# A helical minibinder against the Pam3 gp18 domain

A proline on one of the target's strands is the landmark of this site. Its ring offers a nonpolar surface, while its backbone takes a hydrogen bond from a tyrosine of the starting binder. The target is a cyanophage baseplate Pam3 plug gp18 domain-containing protein from Negativicutes, possibly a single domain of it, and the binder has 84 residues. All structures and binding changes here are computational predictions, not observations.

Target sequence: MLSIVPLSGVPNHTFTTTIYVDETNIKLTLTTTYNEIAGYWVLDIGDSEGTLLVTCIPLIPGYNILEQYAYLEIGAAYIVPKQKVQEVWPDYDTLTSNWYLIWGNTAGDDVS

Starting binder: DSSYKYILLYAQIFIQIIKLFKKNGFSDELKELFEEFPEAINNEDKLPDFHPKLLKYMENNDPSEDKEFRTLYKILEELIEFLQ

Backbone model:
């Protein structure tokens, strides 16, 4: 089942969220950071206790950003434009105004 | 909430188009559908124009044996019914 993960748009922001993944609720600690050198946002994912599972995942549209981390069984995630955008990926000031973070089952079987 | 369901149907369409790209590769018709969808969904006058383009793609590309394409069509029909 797909879920919308709310983002704050504030650099270095950490929050905990509960997501329904693979028929169970999982609790993850998410941190969003803007990488000024690379020019894009990155995501760090920790478990329910805040222990880091994976770091520096670029928030880039067009693919499952968790594809190479399927072994962690923490789901699949996608950056999706809210409307027609001028940027190719979320910029410093457009992450929350122009983009959704969508989370779903690890295998991507949320739709038949 | 109806707004939440709308956003999820919208996101499902993007995800399903991404899967079609991975499966079938680039085609001009599929690329056009992907590029026009955000504008179509943000303007009620343009969503009815988008649906015939999808139908034309289906007619030209034999979608009957493509599970991902049948899934995309099903989600689009659900979204159109939701907006009515």
């Amino acid at each position: 089942m797909l879920s919308i993960v709310p983002l704050s748009g504030v650099p270095n922001h950490t929050f905990t969220t509960t997501i329904y993944v693979d028929e169970t609720n999982i609790k993850l600690t998410l941190t969003t950071t803007y990488n000024e050198i690379a020019g894009y946002w990155v995501l760090d994912i920790g478990d329910s206790e805040g222990t880091l599972l994976v770091t520096c995942i670029p928030l880039i549209p067009g693919y499952n950003i968790l594809e190479q981390y399927a072994y962690l069984e923490i789901g699949a995630a996608y950056i999706v434009p809210k409307q027609k955008v001028q940027e190719v990926w979320p910029d410093y000031d457009t992450l929350t105004s122009n983009w959704y973070l969508i989370w779903g089952n690890t295998a991507g079987d949320d739709v038949s | 909430d109806s707004s939440y369901k709308y956003i999820l149907l919208y996101a499902q369409i993007f995800i399903q188009i991404i899967k079609l790209f991975k499966k079938n590769g680039f085609s001009d018709e599929l690329k056009e559908l992907f590029e026009e969808f955000p504008e179509a969904i943000n303007n009620e006058d343009k969503l009815p124009d988008f649906h015939p383009k999808l139908l034309k793609y289906m007619e030209n590309n034999d979608p009957s044996e493509d599970k991902e394409f049948r899934t995309l069509y099903k989600i689009l029909e659900e979204l159109i019914e939701f907006l009515q």

The binder's helix 1 lies across the target's strands, which present that proline, Pro81, along with Ile4, Tyr78, Val80, Tyr100 and Ile102. Helices 2 and 4 reach neighboring loops. Each trial mutates the parent, meaning the best design so far, and is compared with it. Target residues are labeled as such, and all others are the binder's.

## Helix 1 and the target's strands

Trial 1 changes Ala11 to Trp, Gln12 to Pro and Ile15 to Gly. Ala11 rests on target Ile102, Gln12 on target Leu2 and Val111, and Ile15 on target Leu2 and Tyr78. The prediction is a worse binder, with no reliable placement on the target. Tryptophan may crowd the interface, proline disrupts helical hydrogen bonding, and glycine removes a packing side chain, so any of them could be responsible.

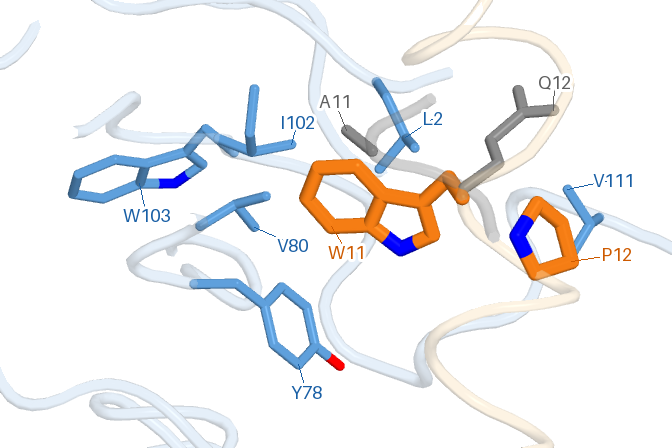
Ala11 to Trp and Gln12 to Pro, laid onto the parent's pose near target Leu2, Ile102 and Val111, with old side chains gray, new ones orange and target residues blue. Here and below, any dashes link polar atoms that lie close in one sampled model; the discussion ignores those that don't recur across predictions.

Trial 2 changes Tyr4 to Trp, Tyr10 to Phe and Ile18 to Val. Tyr4 packs against target Ile4 and hydrogen-bonds to its backbone, while Ile18 touches target Gly62. Tyr10 makes the bond to target Pro81 and lies against target Val80, Pro81, Lys82 and Tyr100. Carrying these mutations, the binder is predicted to bind worse than the parent. Its pose is uncertain. Phenylalanine lacks the hydroxyl needed for the Pro81 bond, a plausible cost, though the other mutations may contribute.

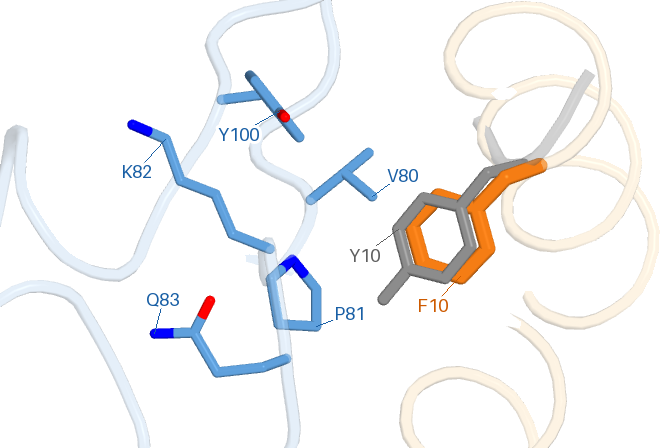
Tyr10 to Phe beside target Val80, Pro81, Lys82 and Tyr100.

Trial 3 changes Tyr4 to Arg, Asn42 to Thr and Ile75 to Met. Besides Tyr4's hold on target Ile4, this involves Asn42's hydrogen bond to the backbone of target Lys82 and Ile75's contact with target Val111. The binder bearing them is expected to stick about as well as the parent, which stays. Arg4 and Met75 make no lasting contact, and Thr42 touches target Gln83 instead. The original contacts therefore look dispensable.

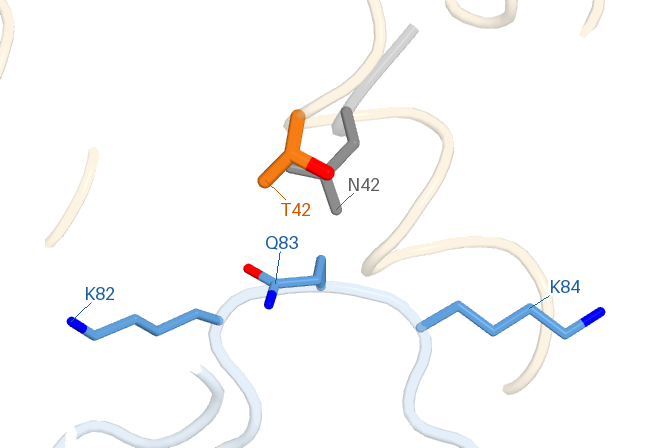
Asn42 to Thr beside target Lys82, Gln83 and Lys84.

Trial 4 changes Tyr4 to Ala, Ile7 to Met and Leu8 to Met. All touch target Ile4, with Ile7 also reaching target Tyr100 and Leu8 target Leu2 and Ser3. Swapping these in leaves a weaker predicted binder that cannot be placed with confidence. Since Tyr4's contacts seemed expendable in trial 3, suspicion leans toward the methionines, whose long, flexible chains may fit less well than branched ones.

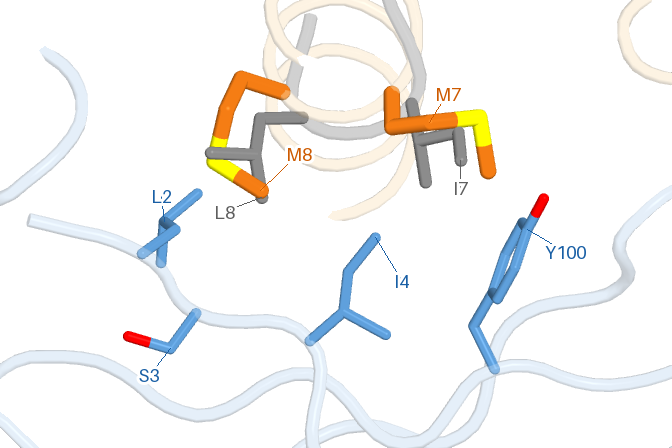
Leu8 to Met and Ile7 to Met beside target Leu2, Ser3, Ile4 and Tyr100.

## The flanks and middle of the interface

Trial 5 changes Gln12 to Lys and Pro38 to Leu. Gln12 lies against target Leu2 and Val111, and Pro38, in helix 2, against target Gln83. When the pair is modeled, the complex is stabilized, and this variant becomes the parent. Lys12 keeps the same neighbors, while Leu38 has no persistent contact, so the contacts do not explain the gain. Lysine may suit the acidic surroundings of target Asp110, or replacing proline may steady helix 2.

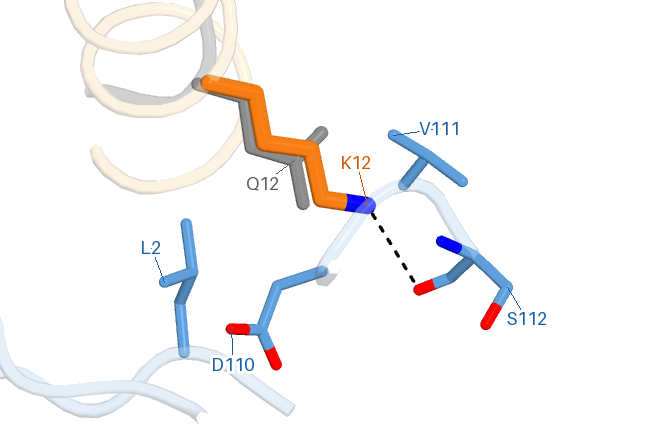
Gln12 to Lys beside target Leu2, Asp110, Val111 and Ser112.

Trial 6 changes Ala11 to Gln and Ile15 to Pro, where the parent meets target Ile102, Leu2 and Tyr78. This variant is expected to show far weaker binding than the parent. No dependable pose emerges. Glutamine brings a larger, polar group to a nonpolar surface, and proline probably distorts the main binding helix.

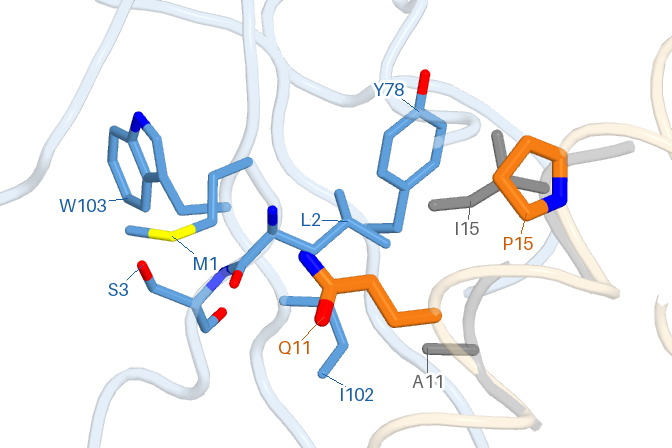
Ala11 to Gln and Ile15 to Pro, laid onto the parent's pose near target Leu2, Tyr78 and Ile102.

Trial 7 changes Lys22 to Arg and Lys31 to Arg. Lys22 forms a salt bridge with target Glu67, whereas Lys31 has no regular partner on the target. The prediction is essentially no change in binding, and the parent stays. Arg22 keeps the bridge and Arg31 remains out of contact, suggesting that either positive side chain can serve Glu67.

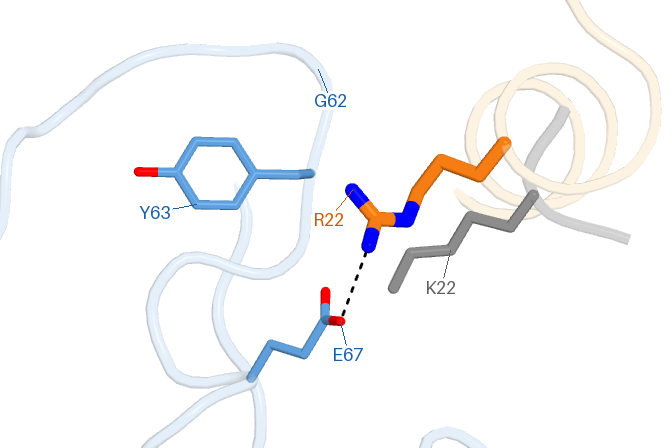
Lys22 to Arg beside target Gly62, Tyr63 and Glu67.

Trial 8 changes Ile15 to Tyr and Lys19 to Gln. Ile15 sits against target Leu2 and Tyr78, and Lys19 hydrogen-bonds to the backbone of target Gly108. Carrying both, the binder is computed to bind far worse than the parent, and its position is unresolved. Glycine, proline and tyrosine at 15 have now all accompanied losses. The spot may need a medium-sized aliphatic side chain, although it has never been mutated alone.

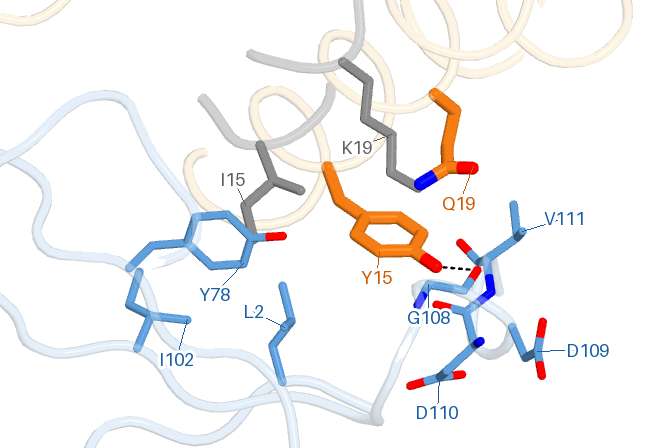
Ile15 to Tyr and Lys19 to Gln beside target Leu2, Tyr78, Ile102 and Gly108.

## Around target Tyr100 and Ile102

Trial 9 changes Ile7 to Thr, Phe14 to Met and Ile75 to Asn. Ile7 touches target Ile4 and Tyr100, Phe14 covers target Val80 and Pro81, and Ile75 has no stable contact in this parent. The binder bearing them is predicted to stick far better, and it becomes the parent.

Thr7 and Met14 keep their predecessors' partners, and Asn75 stays clear of the target. Elsewhere, Ile15 gains target Ile102, Tyr10 gains target Lys82 and Thr71 gains target Ser112, while Tyr10 leaves target Val80 and Lys12 leaves target Leu2. Slimmer side chains at 7 and 14 may let the helix settle more snugly, but no single mutation can take the credit.

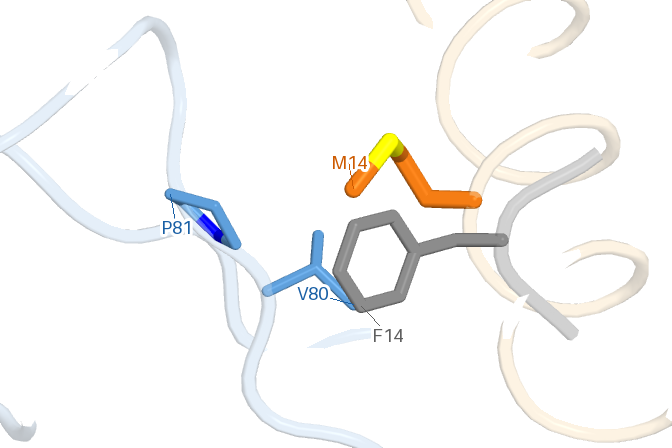
Phe14 to Met beside target Val80 and Pro81.

Trial 10 changes Ala11 to Ile and Lys22 to Arg, whose partners are target Ile102 and Glu67, respectively. In the model, the complex is greatly destabilized. Ile11 reaches target Ile4 and Tyr100 as well as Ile102, but Thr7 loses target Ile4, and Leu8 loses target Leu2 and Ile4. Arg22 keeps its bridge and, with Ile18, picks up target Tyr63. Arg22 was tolerated in trial 7, so the likelier cause is Ile11 wedging its neighbors off the target. A residue can gain contacts at the whole helix's expense.

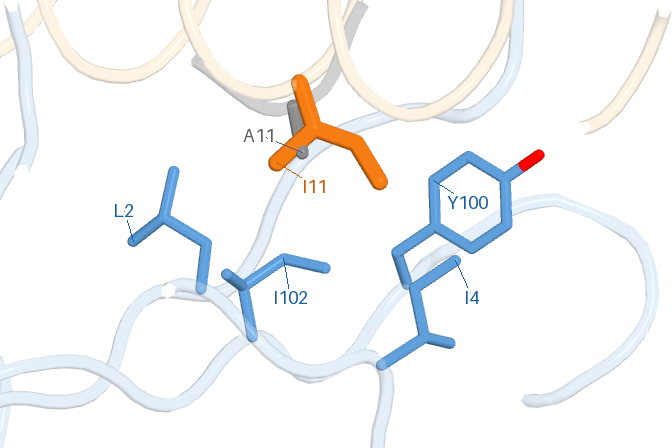
Ala11 to Ile beside target Leu2, Ile4, Tyr100 and Ile102.

Trial 11 changes Leu9 to Val and Lys31 to Arg, neither of which holds the target. This variant is predicted to show far weaker binding than the parent. The new residues also stay out of contact, so the interface offers no explanation. Arg31 appeared harmless earlier, which points tentatively to Val9. Valine favors helices less than leucine does and may weaken the binder's own fold.

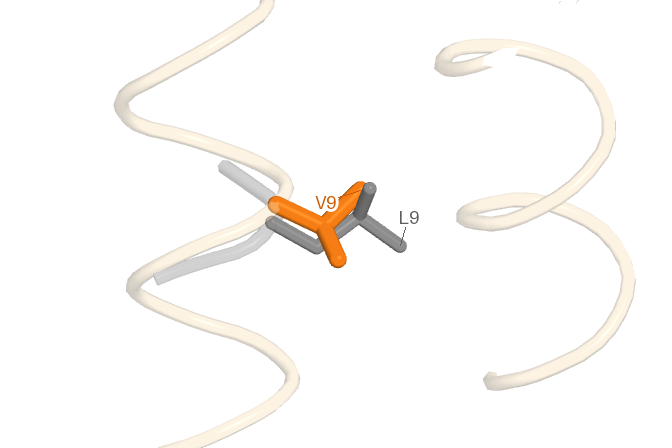
Leu9 to Val, with no target residue close enough to be drawn.

Trial 12 changes Ala11 to Ile and Glu68 to Lys. Ala11 faces target Ile102, and Glu68, in helix 4, has no consistent target contact. The prediction is a far worse binder, without a trustworthy pose. The charge reversal may matter, but Ile11 is shared with trial 10, strengthening the inference that this position has little spare room.

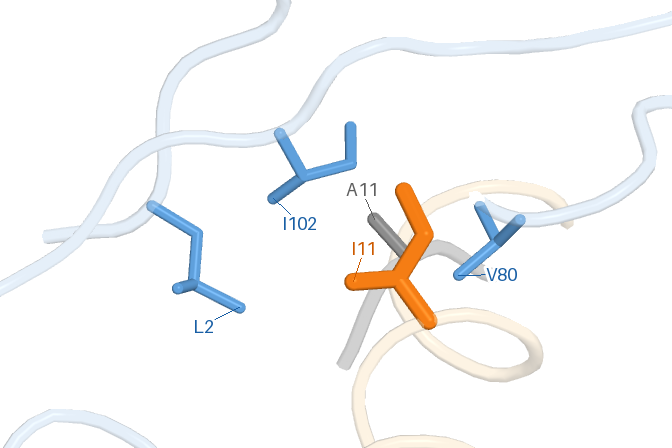
Ala11 to Ile beside target Leu2, Val80 and Ile102.

## Contacts with the target's loops

Trial 13 changes Gln16 to Thr, Lys19 to Gln and Lys22 to Arg. Gln16 leans on target Val111, Lys19 bonds to target Gly108, and Lys22 pairs with target Glu67. Carrying these, the binder is predicted to bind worse than the parent.

Gln19 and Arg22 preserve their polar links, but Thr16 only grazes target Val111, and Leu8 loses target Ile4. Arg22 and Ile18 gain target Tyr63, Thr71 gains target Val111, and Lys12 bonds to the backbone of target Ser112. These additions at the rim apparently fail to offset the lost packing, or perhaps the lost charge at 19.

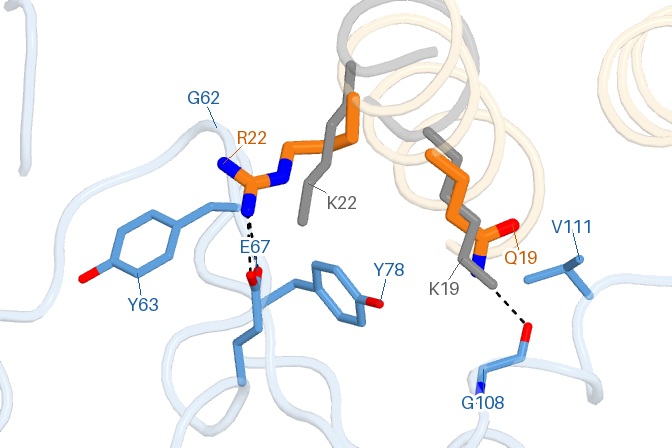
Lys22 to Arg and Lys19 to Gln beside target Tyr63, Glu67, Tyr78 and Gly108.

Trial 14 changes Ala11 to Lys and Lys12 to Ile, which touch target Ile102 and Val111, respectively. The binder bearing both is expected to stick far worse than the parent, and the model finds no convincing pose. Lys11 would push a long, charged chain into a seemingly tight nonpolar spot, though Ile12 may add to the loss.

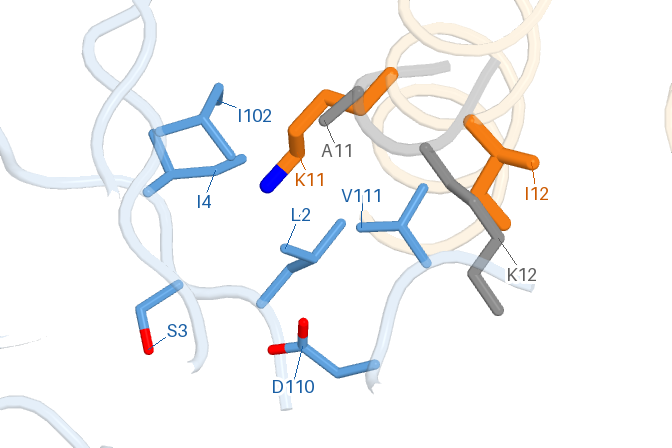
Ala11 to Lys and Lys12 to Ile, laid onto the parent's pose near target Leu2, Ile102 and Val111.

Trial 15 changes Leu38 to Met and Glu39 to Phe. In this parent both lie against target Lys84, with Glu39 forming a salt bridge to it. Swapping these in leaves a far weaker predicted binder. Met38 merely brushes target Pro81, Gln83 and Lys84, and Phe39 has no steady contact. Losing the charge pair is a likely cause, though looser packing at 38 comes with it.

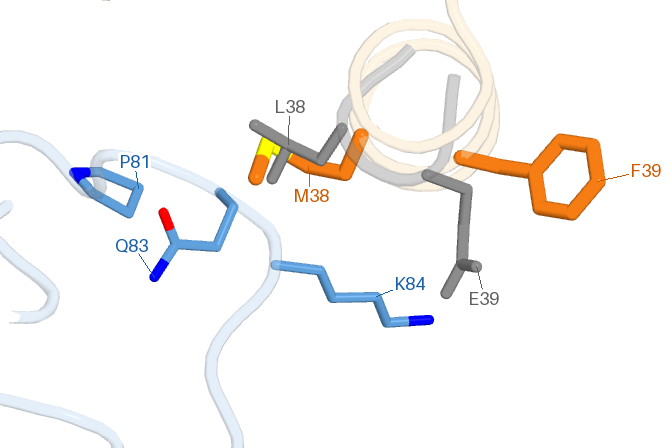
Leu38 to Met and Glu39 to Phe beside target Pro81, Gln83 and Lys84.

Trial 16 changes Tyr10 to Ile, Gln16 to Val and Lys19 to Leu. Tyr10 bonds to target Pro81 and packs against target Lys82 and Tyr100, Gln16 touches target Val111, and Lys19 bonds to target Gly108. When these are modeled, the complex is greatly destabilized.

Ile10 falls out of contact, Leu19 only skims target Tyr78, and Val16 retains target Val111. Leu8 gains target Ser3 and Lys12 regains target Leu2. Neither Ile10 nor Leu19 has a side chain that can hydrogen-bond to the target's backbone, which probably explains much of the loss.

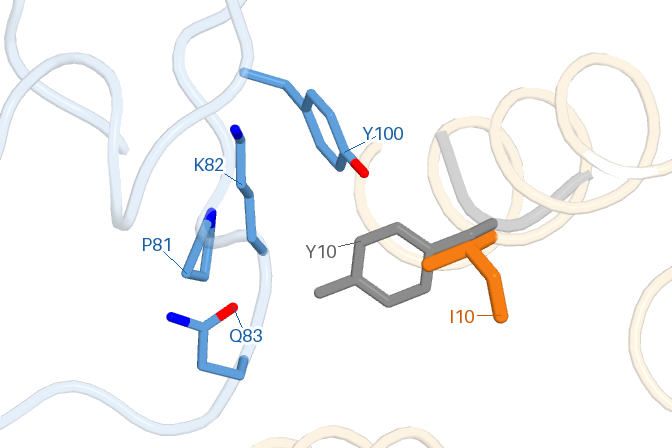
Tyr10 to Ile beside target Pro81, Lys82 and Tyr100.

## The interface as a whole

The best design comes from trial 9. It carries Ile7 to Thr, Gln12 to Lys, Phe14 to Met, Pro38 to Leu and Ile75 to Asn. It is predicted to bind far better than the starting design, with a confidently modeled interface.

Final binder: DSSYKYTLLYAKIMIQIIKLFKKNGFSDELKELFEEFLEAINNEDKLPDFHPKLLKYMENNDPSEDKEFRTLYKNLEELIEFLQ

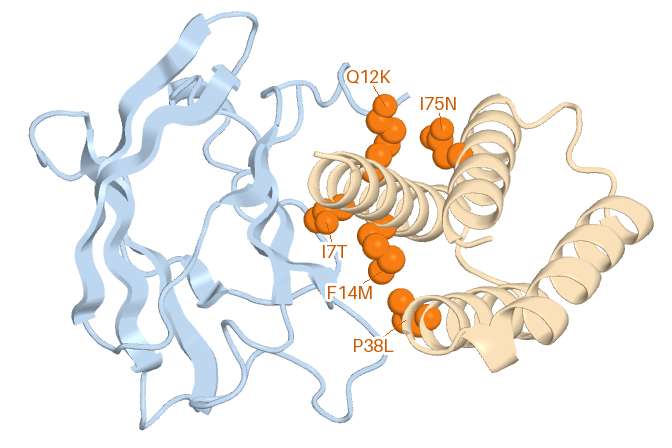
The final complex, with the target pale blue, the binder pale orange and side chains that differ from the start shown as orange spheres.

Because mutations came in groups, each position's preference is an inference. The predictions favor an unbroken helix 1 with modest side chains against the target's nonpolar surface. Ala11 stays small over target Ile102, Ile15 fits among target Leu2, Tyr78, Ile102 and Val111, and Leu8 covers target Leu2 and Ile4. Thr7 suits target Ile4 and Tyr100, and Met14 suits target Val80 and Pro81.

Around this core, the predictions favor polar partners: Tyr10 for the backbone of target Pro81, Lys19 for that of target Gly108, a positive residue at 22 for target Glu67, and Glu39 for target Lys84. Lys12 and Gln16 lie against target Val111, and Leu38 against target Lys84. The predictions disfavor anything larger than alanine at 11, proline or glycine in the middle of helix 1, an aromatic ring at 15, and nonpolar replacements at 10, 19 or 39. Even Leu9, which makes no steady contact with the target, seems worth keeping.